Substitutions in a minibinder against an Oscillibacter 4'-phosphopantetheinyl transferase domain protein

The target is a 4'-phosphopantetheinyl transferase domain-containing protein from Oscillibacter sp., and the sequence used here may be a single domain of it.

Target sequence: MEDLPQLSYGEHGKPYFASHPDVHFSLSHTRGAALLAVHNEPIGADIECLRPVSGAMRTRFHAANDADFWRLWVQRESRCKRAGISAVALRDREVPRFPNERVFALEPFPDYTASVCTCSDADVDKPIYLTVKELI

The starting design is a 72-residue minibinder: MDDFDDFDDDDDDEDDELLYGLMERYMQRLAAAYGNGAPGPFPSPADVYIVRFVNDPDGFERARPFLLRLEQ

Predicted structure:
Amino acid sequence: MEDLPQLSYGEHGKPYFASHPDVHFSLSHTRGAALLAVHNEPIGADIECLRPVSGAMRTRFHAANDADFWRLWVQRESRCKRAGISAVALRDREVPRFPNERVFALEPFPDYTASVCTCSDADVDKPIYLTVKELI
Amino acid sequence: MDDFDDFDDDDDDEDDELLYGLMERYMQRLAAAYGNGAPGPFPSPADVYIVRFVNDPDGFERARPFLLRLEQ
């Protein structure tokens, strides 16, 4: 356990395990929560706590309300992360669509929303919930 | 100002960074376990792990010294 695999970074800044190239992952965190998605193909994931958003941002993303904004946001982020696209550079432009792209919406806790994106046929419908003790 | 800047505001604190560090270490442990036991791509479907400890302040305080050591 003491010799853990080290992260490397590709030319686009995406972290990966050079020693374990079949391990793909996406990490995301927000206030009081974190999400890790692991797969044998590229994967993206994002989690956010629901909170107020400006009317301008809701309008720019065509969201019906604050909660809808955050659902749309994490879906967009997970798609960008899987594809290695800078969400900052896109601002409010649409993410390009990719073949066999699948987006899995998650509601892990009250007042939280999350999303996972793959371009594989794998199933992603049973999250594993961990305690802090299990992470130590 | 641009509304996009609101997403990196000041309610972030070291608790969120410590949680991220715990998850990063957990990921490294998973990678080690998968590489150690399989002669190729691991066959499992996409696995999703989710942690929340906004309602577990004692658990978070116990983890803090461990994570600060790892960051060094």
């Amino acid at each position: 356990m003491e010799d853990l695999p080290q992260l490397s970074y590709g030319e686009h800044g995406k972290p990966y395990f050079a020693s374990h190239p079949d391990v793909h992952f996406s990490l995301s965190h927000t206030r009081g929560a974190a999400l890790l998605a692991v797969h044998n193909e590229p994967i993206g994931a994002d989690i956010e706590c629901l909170r107020p958003v400006s009317g301008a941002m809701r309008t720019r993303f065509h969201a019906a309300n604050d909660a809808d904004f955050w659902r749309l946001w994490v879906q967009r982020e997970s798609r960008c992360k899987r594809a290695g696209i800078s969400a900052v550079a896109l601002r409010d432009r649409e993410v390009p669509r990719f073949p066999n792209e699948r987006v899995f919406a998650l509601e892990p806790f009250p007042d939280y929303t999350a999303s996972v994106c793959t371009c594989s046929d794998a199933d992603v419908d049973k999250p594993i919930y961990l305690t802090v003790k299990e992470l130590i | 100002m641009d509304d996009f800047d609101d997403f990196d505001d000041d309610d972030d604190d070291e608790d969120d960074e410590l949680l991220y560090g715990l998850m990063e270490r957990y990921m490294q442990r998973l990678a080690a376990a998968y590489g150690n036991g399989a002669p190729g791509p691991f066959p499992s479907p996409a696995d999703v792990y989710i942690v929340r400890f906004v309602n577990d302040p004692d658990g978070f305080e116990r983890a803090r010294p461990f994570l600060l050591r790892l960051e060094q």

The site centers on a hydrophobic surface formed by target F17, F25, L27, L36, L130 and L135, which the binder's first helix covers. Beside that helix, binder residues 47 to 52 form a strand that makes backbone hydrogen bonds with target A34, L36 and V38 on one side and target I128 and L130 on the other. The binder's acidic N-terminal loop reaches a separate patch around target M57 and W73. All structures here are models, and every statement about binding is computed from them rather than measured.

Each variant is made from the running best, initially the starting design, and compared with it. Residues belong to the binder unless marked as the target's.

The first variant combines M27→R with Q28→T and is a poorer predicted binder. In the starting design, M27 lies against target F17, F25 and L36, while Q28 touches target L4 and F17 and hydrogen bonds to the backbone of target P5. The variant cannot be placed reliably on the target. Burying a charge at position 27 is a plausible cause, though the two substitutions are not separated.

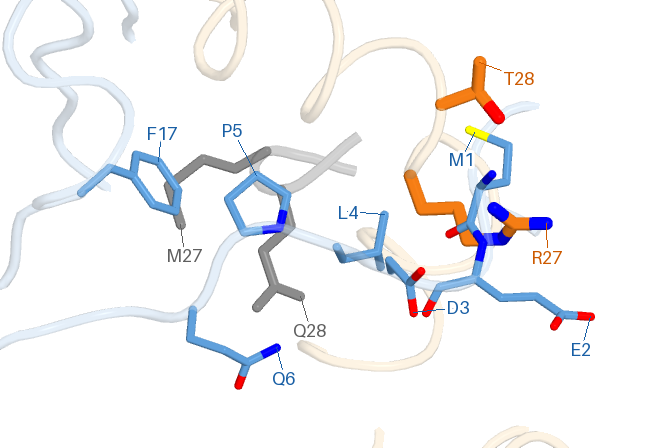
M27→R and Q28→T laid onto the earlier pose near target L4, P5 and F17, with old side chains gray, new ones orange and target residues blue. The close-ups each come from a single predicted structure, whose polar contacts are dashed; the text follows the consensus of the predictions, so the two can differ.

D3→G is predicted to be neutral. D3, in the N-terminal loop, rests on target M57, which glycine only grazes, so this contact appears to contribute little. The starting design remains the running best.

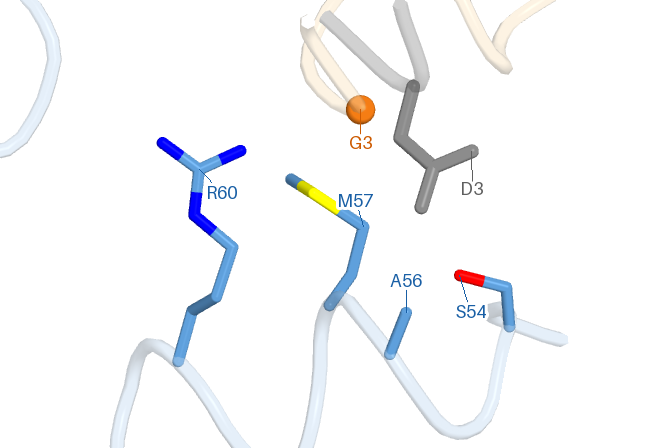
D3→G beside target A56, M57 and R60.

With M23→R and S44→T, predicted affinity is lower. M23 points from the helix into target A34, L35, L36 and L135, whereas loop residue S44 only brushes target N40. No dependable pose emerges. Arginine in such nonpolar surroundings is the likelier problem, but an effect of the threonine cannot be excluded.

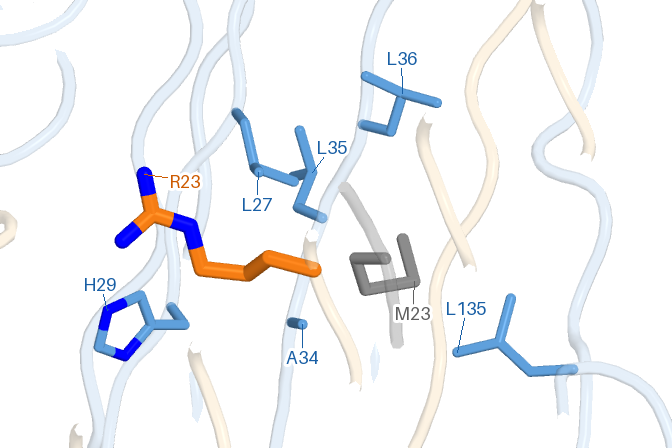
M23→R among target A34, L35, L36 and L135.

Q28→M leaves predicted affinity about the same and is not kept. Methionine gives up the hydrogen bond to target P5, retains target L4 and F17, and adds target L7. Extra nonpolar contact may compensate for the lost bond.

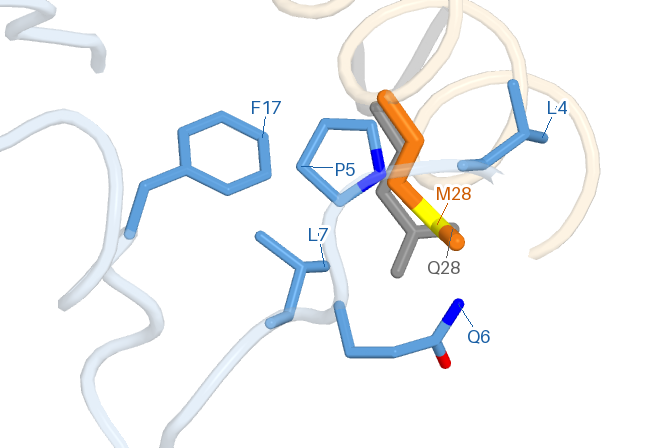
Q28→M with target L4, P5, L7 and F17.

The variant carrying L30→F and F42→A is predicted to bind worse. L30 in the helix scarcely reaches target L36 and V38, while F42 in the following loop sits against target V23, V38, H39 and N40. The variant's placement is uncertain, and the cause could be the lost ring at 42, crowding at 30, or both.

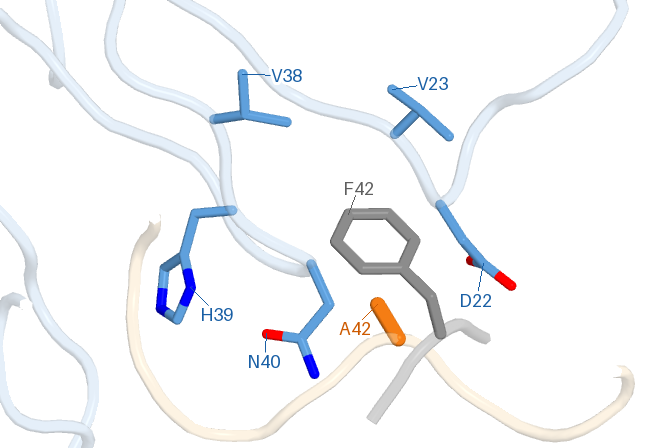
F42→A near target V23, V38, H39 and N40.

D16→G is predicted to be beneficial and is carried forward. D16, early in the helix, hydrogen bonds to the backbone of target G32, while glycine only skims target H29 through A33. Elsewhere, D5 gains a salt bridge with target R91. Removing a charged side chain from beside the target backbone may lower the cost of shedding water, though the local contacts alone do not explain the gain.

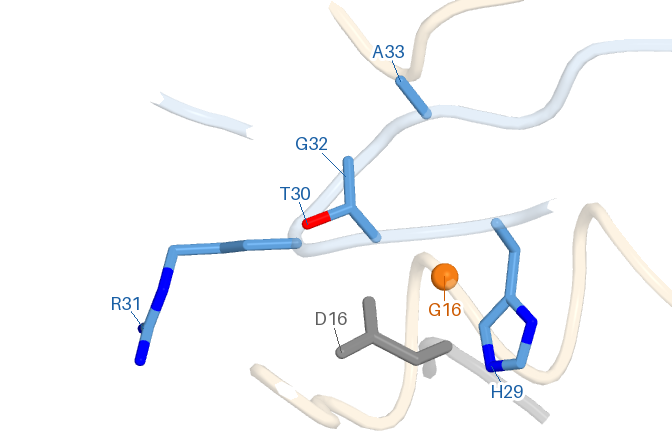
D16→G alongside target H29, T30, R31, G32 and A33.

A32→F together with G59→E gives a better predicted binder, which becomes the running best. A32 reaches only target P5, whereas phenylalanine spreads across target D3, L4 and P5. In the second helix, G59 lightly touches target V132 and I136, and glutamate makes no lasting contact in this model. The broader packing at 32 is the more visible explanation, but this pair does not isolate it.

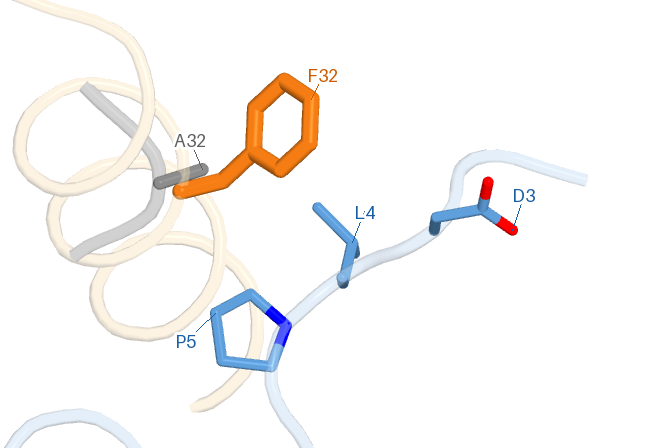
A32→F against target D3, L4 and P5.

Combining D13→E with R52→F makes predicted affinity much lower. Helix position 13 loses its contact with target R31. R52, at the end of the strand, lies on target A33 and F109, but phenylalanine moves in among target L35, P108, P127 and Y129 and pairs its backbone with target I128 and L130. That is the place I50 normally holds, so the shifted pose suggests a strand that has slipped by two residues.

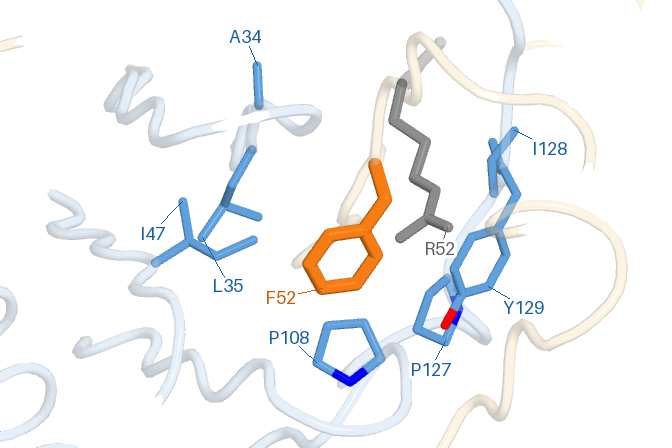
R52→F near target L35, P108, P127 and Y129, with the old binder laid onto the new pose.

M23→Q with F53→Y yields a far poorer predicted binder. In the running best, M23 contacts target L36 and L135, and F53, just past the strand, touches target V132 and pairs with the backbone of target G32. The variant has no trustworthy pose. Both substitutions bring polar groups to nonpolar contacts, and either could be responsible.

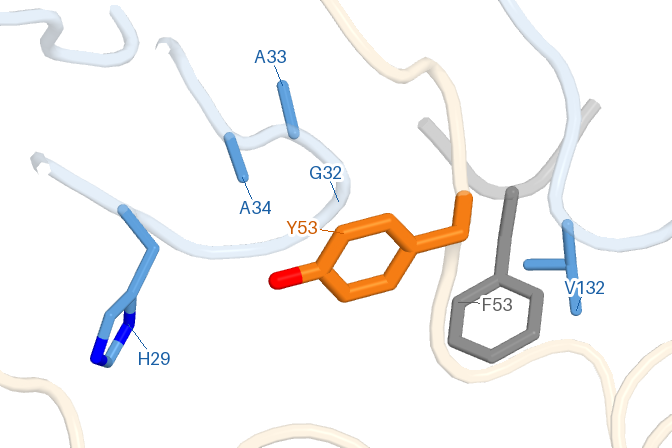
F53→Y near target G32, A33, A34 and V132.

The pair M23→S and M27→A is predicted to be strongly deleterious. Serine hardly reaches target L36 and L135, and alanine keeps target F25 and L36 but loses target F17 and V38. The short side chains probably leave the hydrophobic center of the interface underfilled, although the share due to each is unknown.

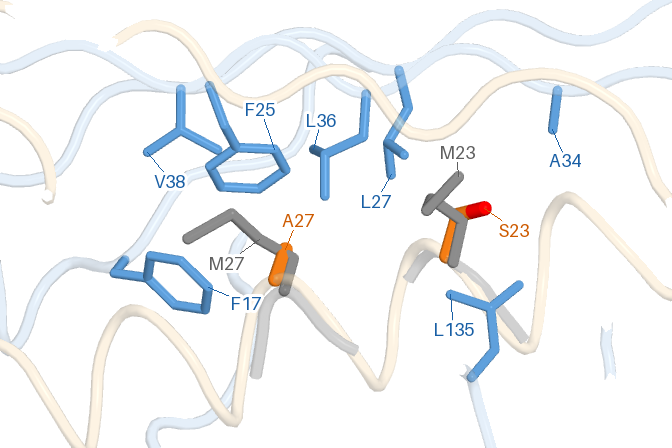
M23→S and M27→A facing target F17, F25, L36, V38 and L135.

The E17→P variant is predicted to bind worse. E17 has only a glancing contact with target H29, and proline has no consistent partner. Little is lost directly, so the likelier cost is to the first helix, since proline cannot donate a backbone hydrogen bond.

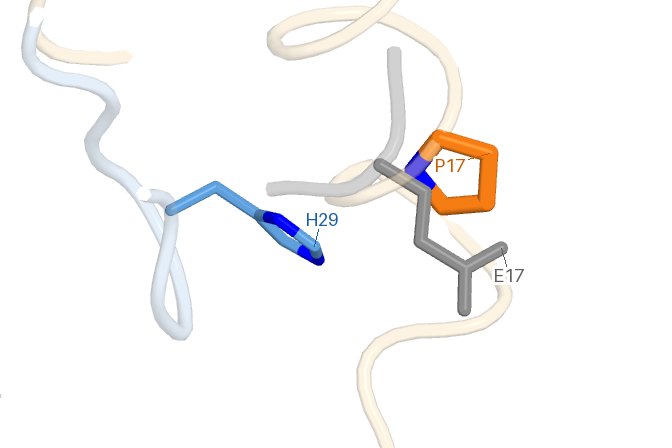
E17→P beside target H29.

When G16→N and Q28→A are made together, predicted affinity is far lower. Asparagine restores the hydrogen bond to target G32 that aspartate once made. Alanine keeps only target F17, losing target L4 and L7 and the bond to target P5. The result fits both a preference for glycine at 16 and a need for bulk at 28, without distinguishing them.

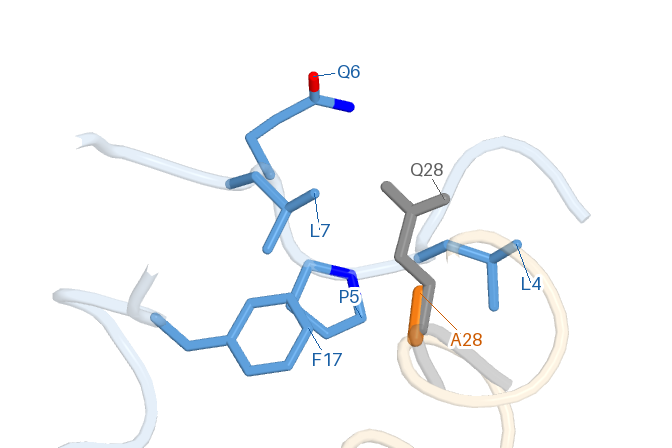
Q28→A with target L4, P5, L7 and F17.

D3→L with Q28→I is predicted to be neutral, and neither is kept. Leucine adds target R60 to the contact that D3 now makes with target A56. Isoleucine drops the bond to target P5 but still covers target L4, L7 and F17. As with methionine, the hydrogen bond at 28 seems dispensable when the packing is preserved.

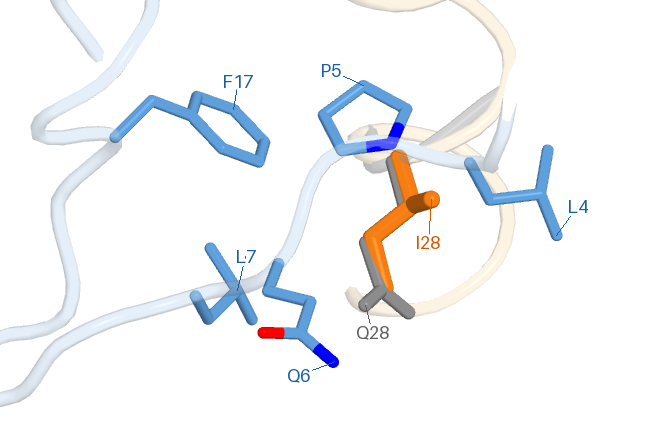
Q28→I with target L4, P5, L7 and F17.

The variant with E24→L and I50→Y is predicted to bind better and becomes the running best. At helix position 24, leucine gives up a hydrogen bond to target Y9, keeps target L7 and L27, and adds target F25. In the strand, tyrosine has the same partners as isoleucine, target L35, P108, F109, P127 and Y129, and the same backbone pairing. Leucine plausibly suits its nonpolar neighbors better than a carboxylate does, but the credit cannot be assigned.

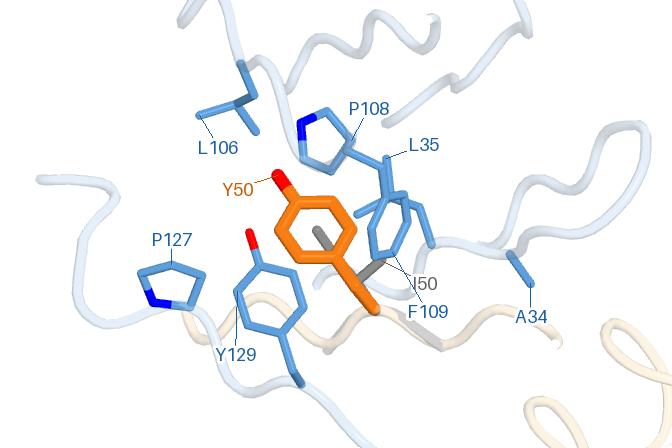
I50→Y among target L35, P108, F109, P127 and Y129.

D13→E with the reversion Y50→I makes predicted affinity higher, and both are carried forward. D13 touches target R31 and hydrogen bonds to its backbone, whereas glutamate holds no stable contact. Position 50 again keeps its partners, and P43 gains a backbone hydrogen bond to target H39. The contacts at the substituted positions do not explain the gain, but tyrosine is evidently not required at 50, which points toward L24 as the useful part of the previous pair.

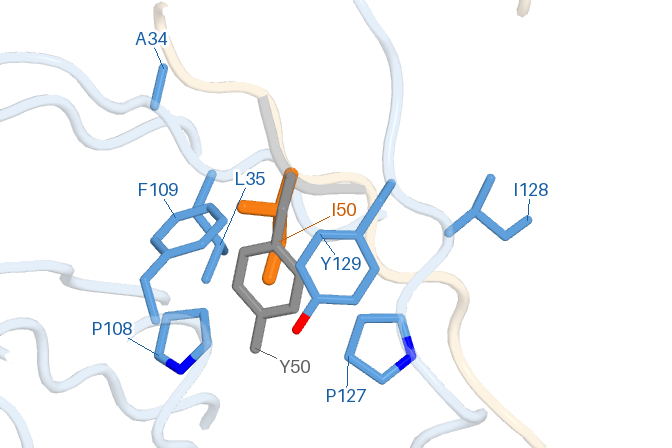
Y50→I among target L35, P108, F109, P127 and Y129.

Made alone, the reversion F32→A is predicted to be deleterious. Alanine retains target P5 but no longer reaches target L4. This isolates position 32 and supports the inference that the ring helps by covering the target's N-terminal segment.

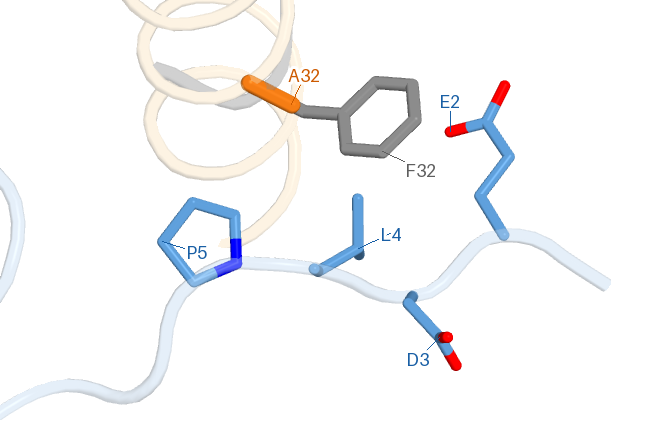
F32→A against target D3, L4 and P5.

R52→F paired with V54→T produces a much poorer predicted binder. Phenylalanine again leaves target A33 and F109 for the pocket around target L35, P108 and Y129. Loop residue V54 has no regular partner, but in the shifted pose threonine hydrogen bonds to the backbones of target G32, L130 and V132. These new bonds apparently fail to offset the displaced strand.

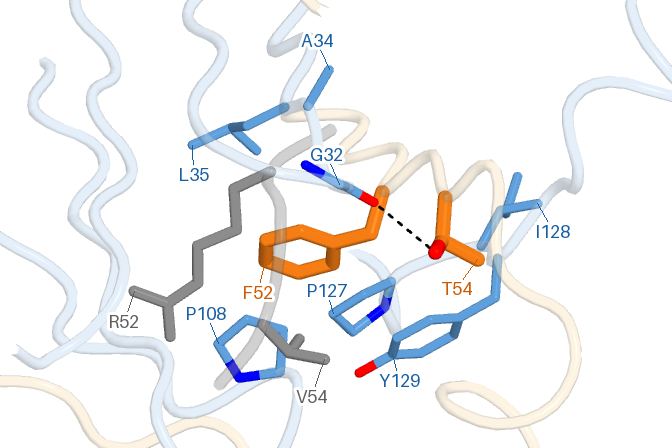
R52→F and V54→T near target G32, L35, P108 and Y129, with the old binder laid onto the new pose.

With R52→F alone, the design is predicted to bind far worse. The ring enters the same pocket and the pose shifts again, with M23 losing target L135 and L24 losing target F25. This substitution is therefore enough to cause a large predicted loss. A hydrophobic residue at 52 probably competes with I50 for the pocket, whereas charged arginine stays outside and keeps the strand in register.

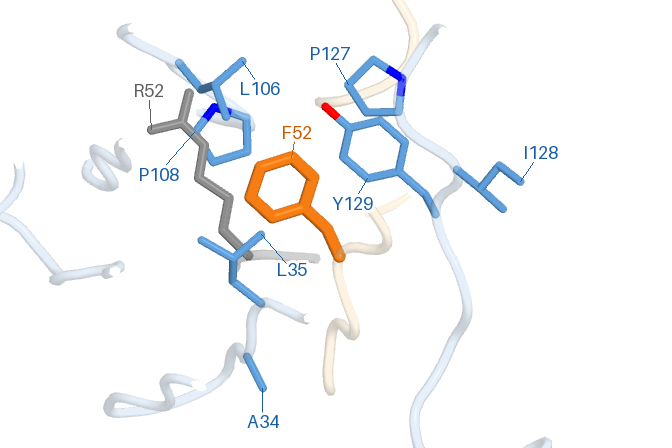
R52→F near target L35, L106, P108 and Y129, with the old binder laid onto the new pose.

D47→N lowers predicted affinity. D47, at the start of the strand, pairs with the backbone of target V38 and sits near the like charge of target D125. Asparagine keeps the pairing and hydrogen bonds to target D125, which looks favorable, so the local chemistry does not account for the result. P41 does lose target V23, H39 and N40, which may reflect a rearranged loop.

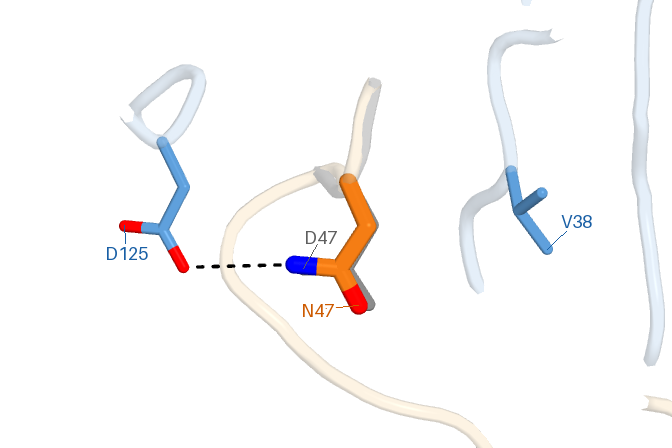
D47→N with target V38 and D125.

The best design overall is the one produced by D13→E with Y50→I. It differs from the start by D13→E, D16→G, E24→L, A32→F and G59→E, has a confidently modeled interface, and is predicted to bind far better than the starting design.

Final sequence: MDDFDDFDDDDDEEDGELLYGLMLRYMQRLAFAYGNGAPGPFPSPADVYIVRFVNDPDEFERARPFLLRLEQ

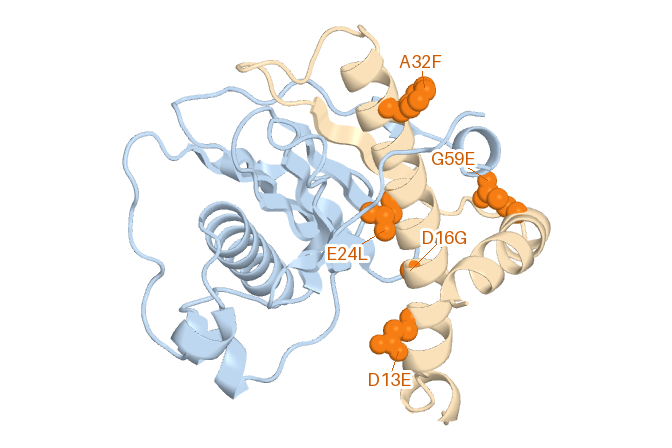
The whole final complex, with the target pale blue, the binder pale orange and the side chains that differ from the start as orange spheres.

Against this target, the predictions favor a helix with substantial nonpolar side chains along its buried face. That means methionines at 23 and 27 over target F17, F25, L36 and L135, probably leucine at 24, and phenylalanine at 32 on target L4 and P5. Position 28 accepts glutamine, methionine or isoleucine, all large enough to span target L4, L7 and F17. Glycine is preferred at 16, next to target G32, even over side chains that hydrogen bond there. Position 3 seems to matter little.

The predictions also favor a strand held in register between target A34 to V38 and target I128 to L130, with aspartate at 47, a hydrophobic residue such as isoleucine in the pocket at 50, and arginine at 52. They argue most clearly against phenylalanine at 52, and also against proline at 17, alanine at 32 and asparagine at 47. On the evidence of paired substitutions only, they disfavor charged, polar or small residues in place of the methionines at 23 and 27.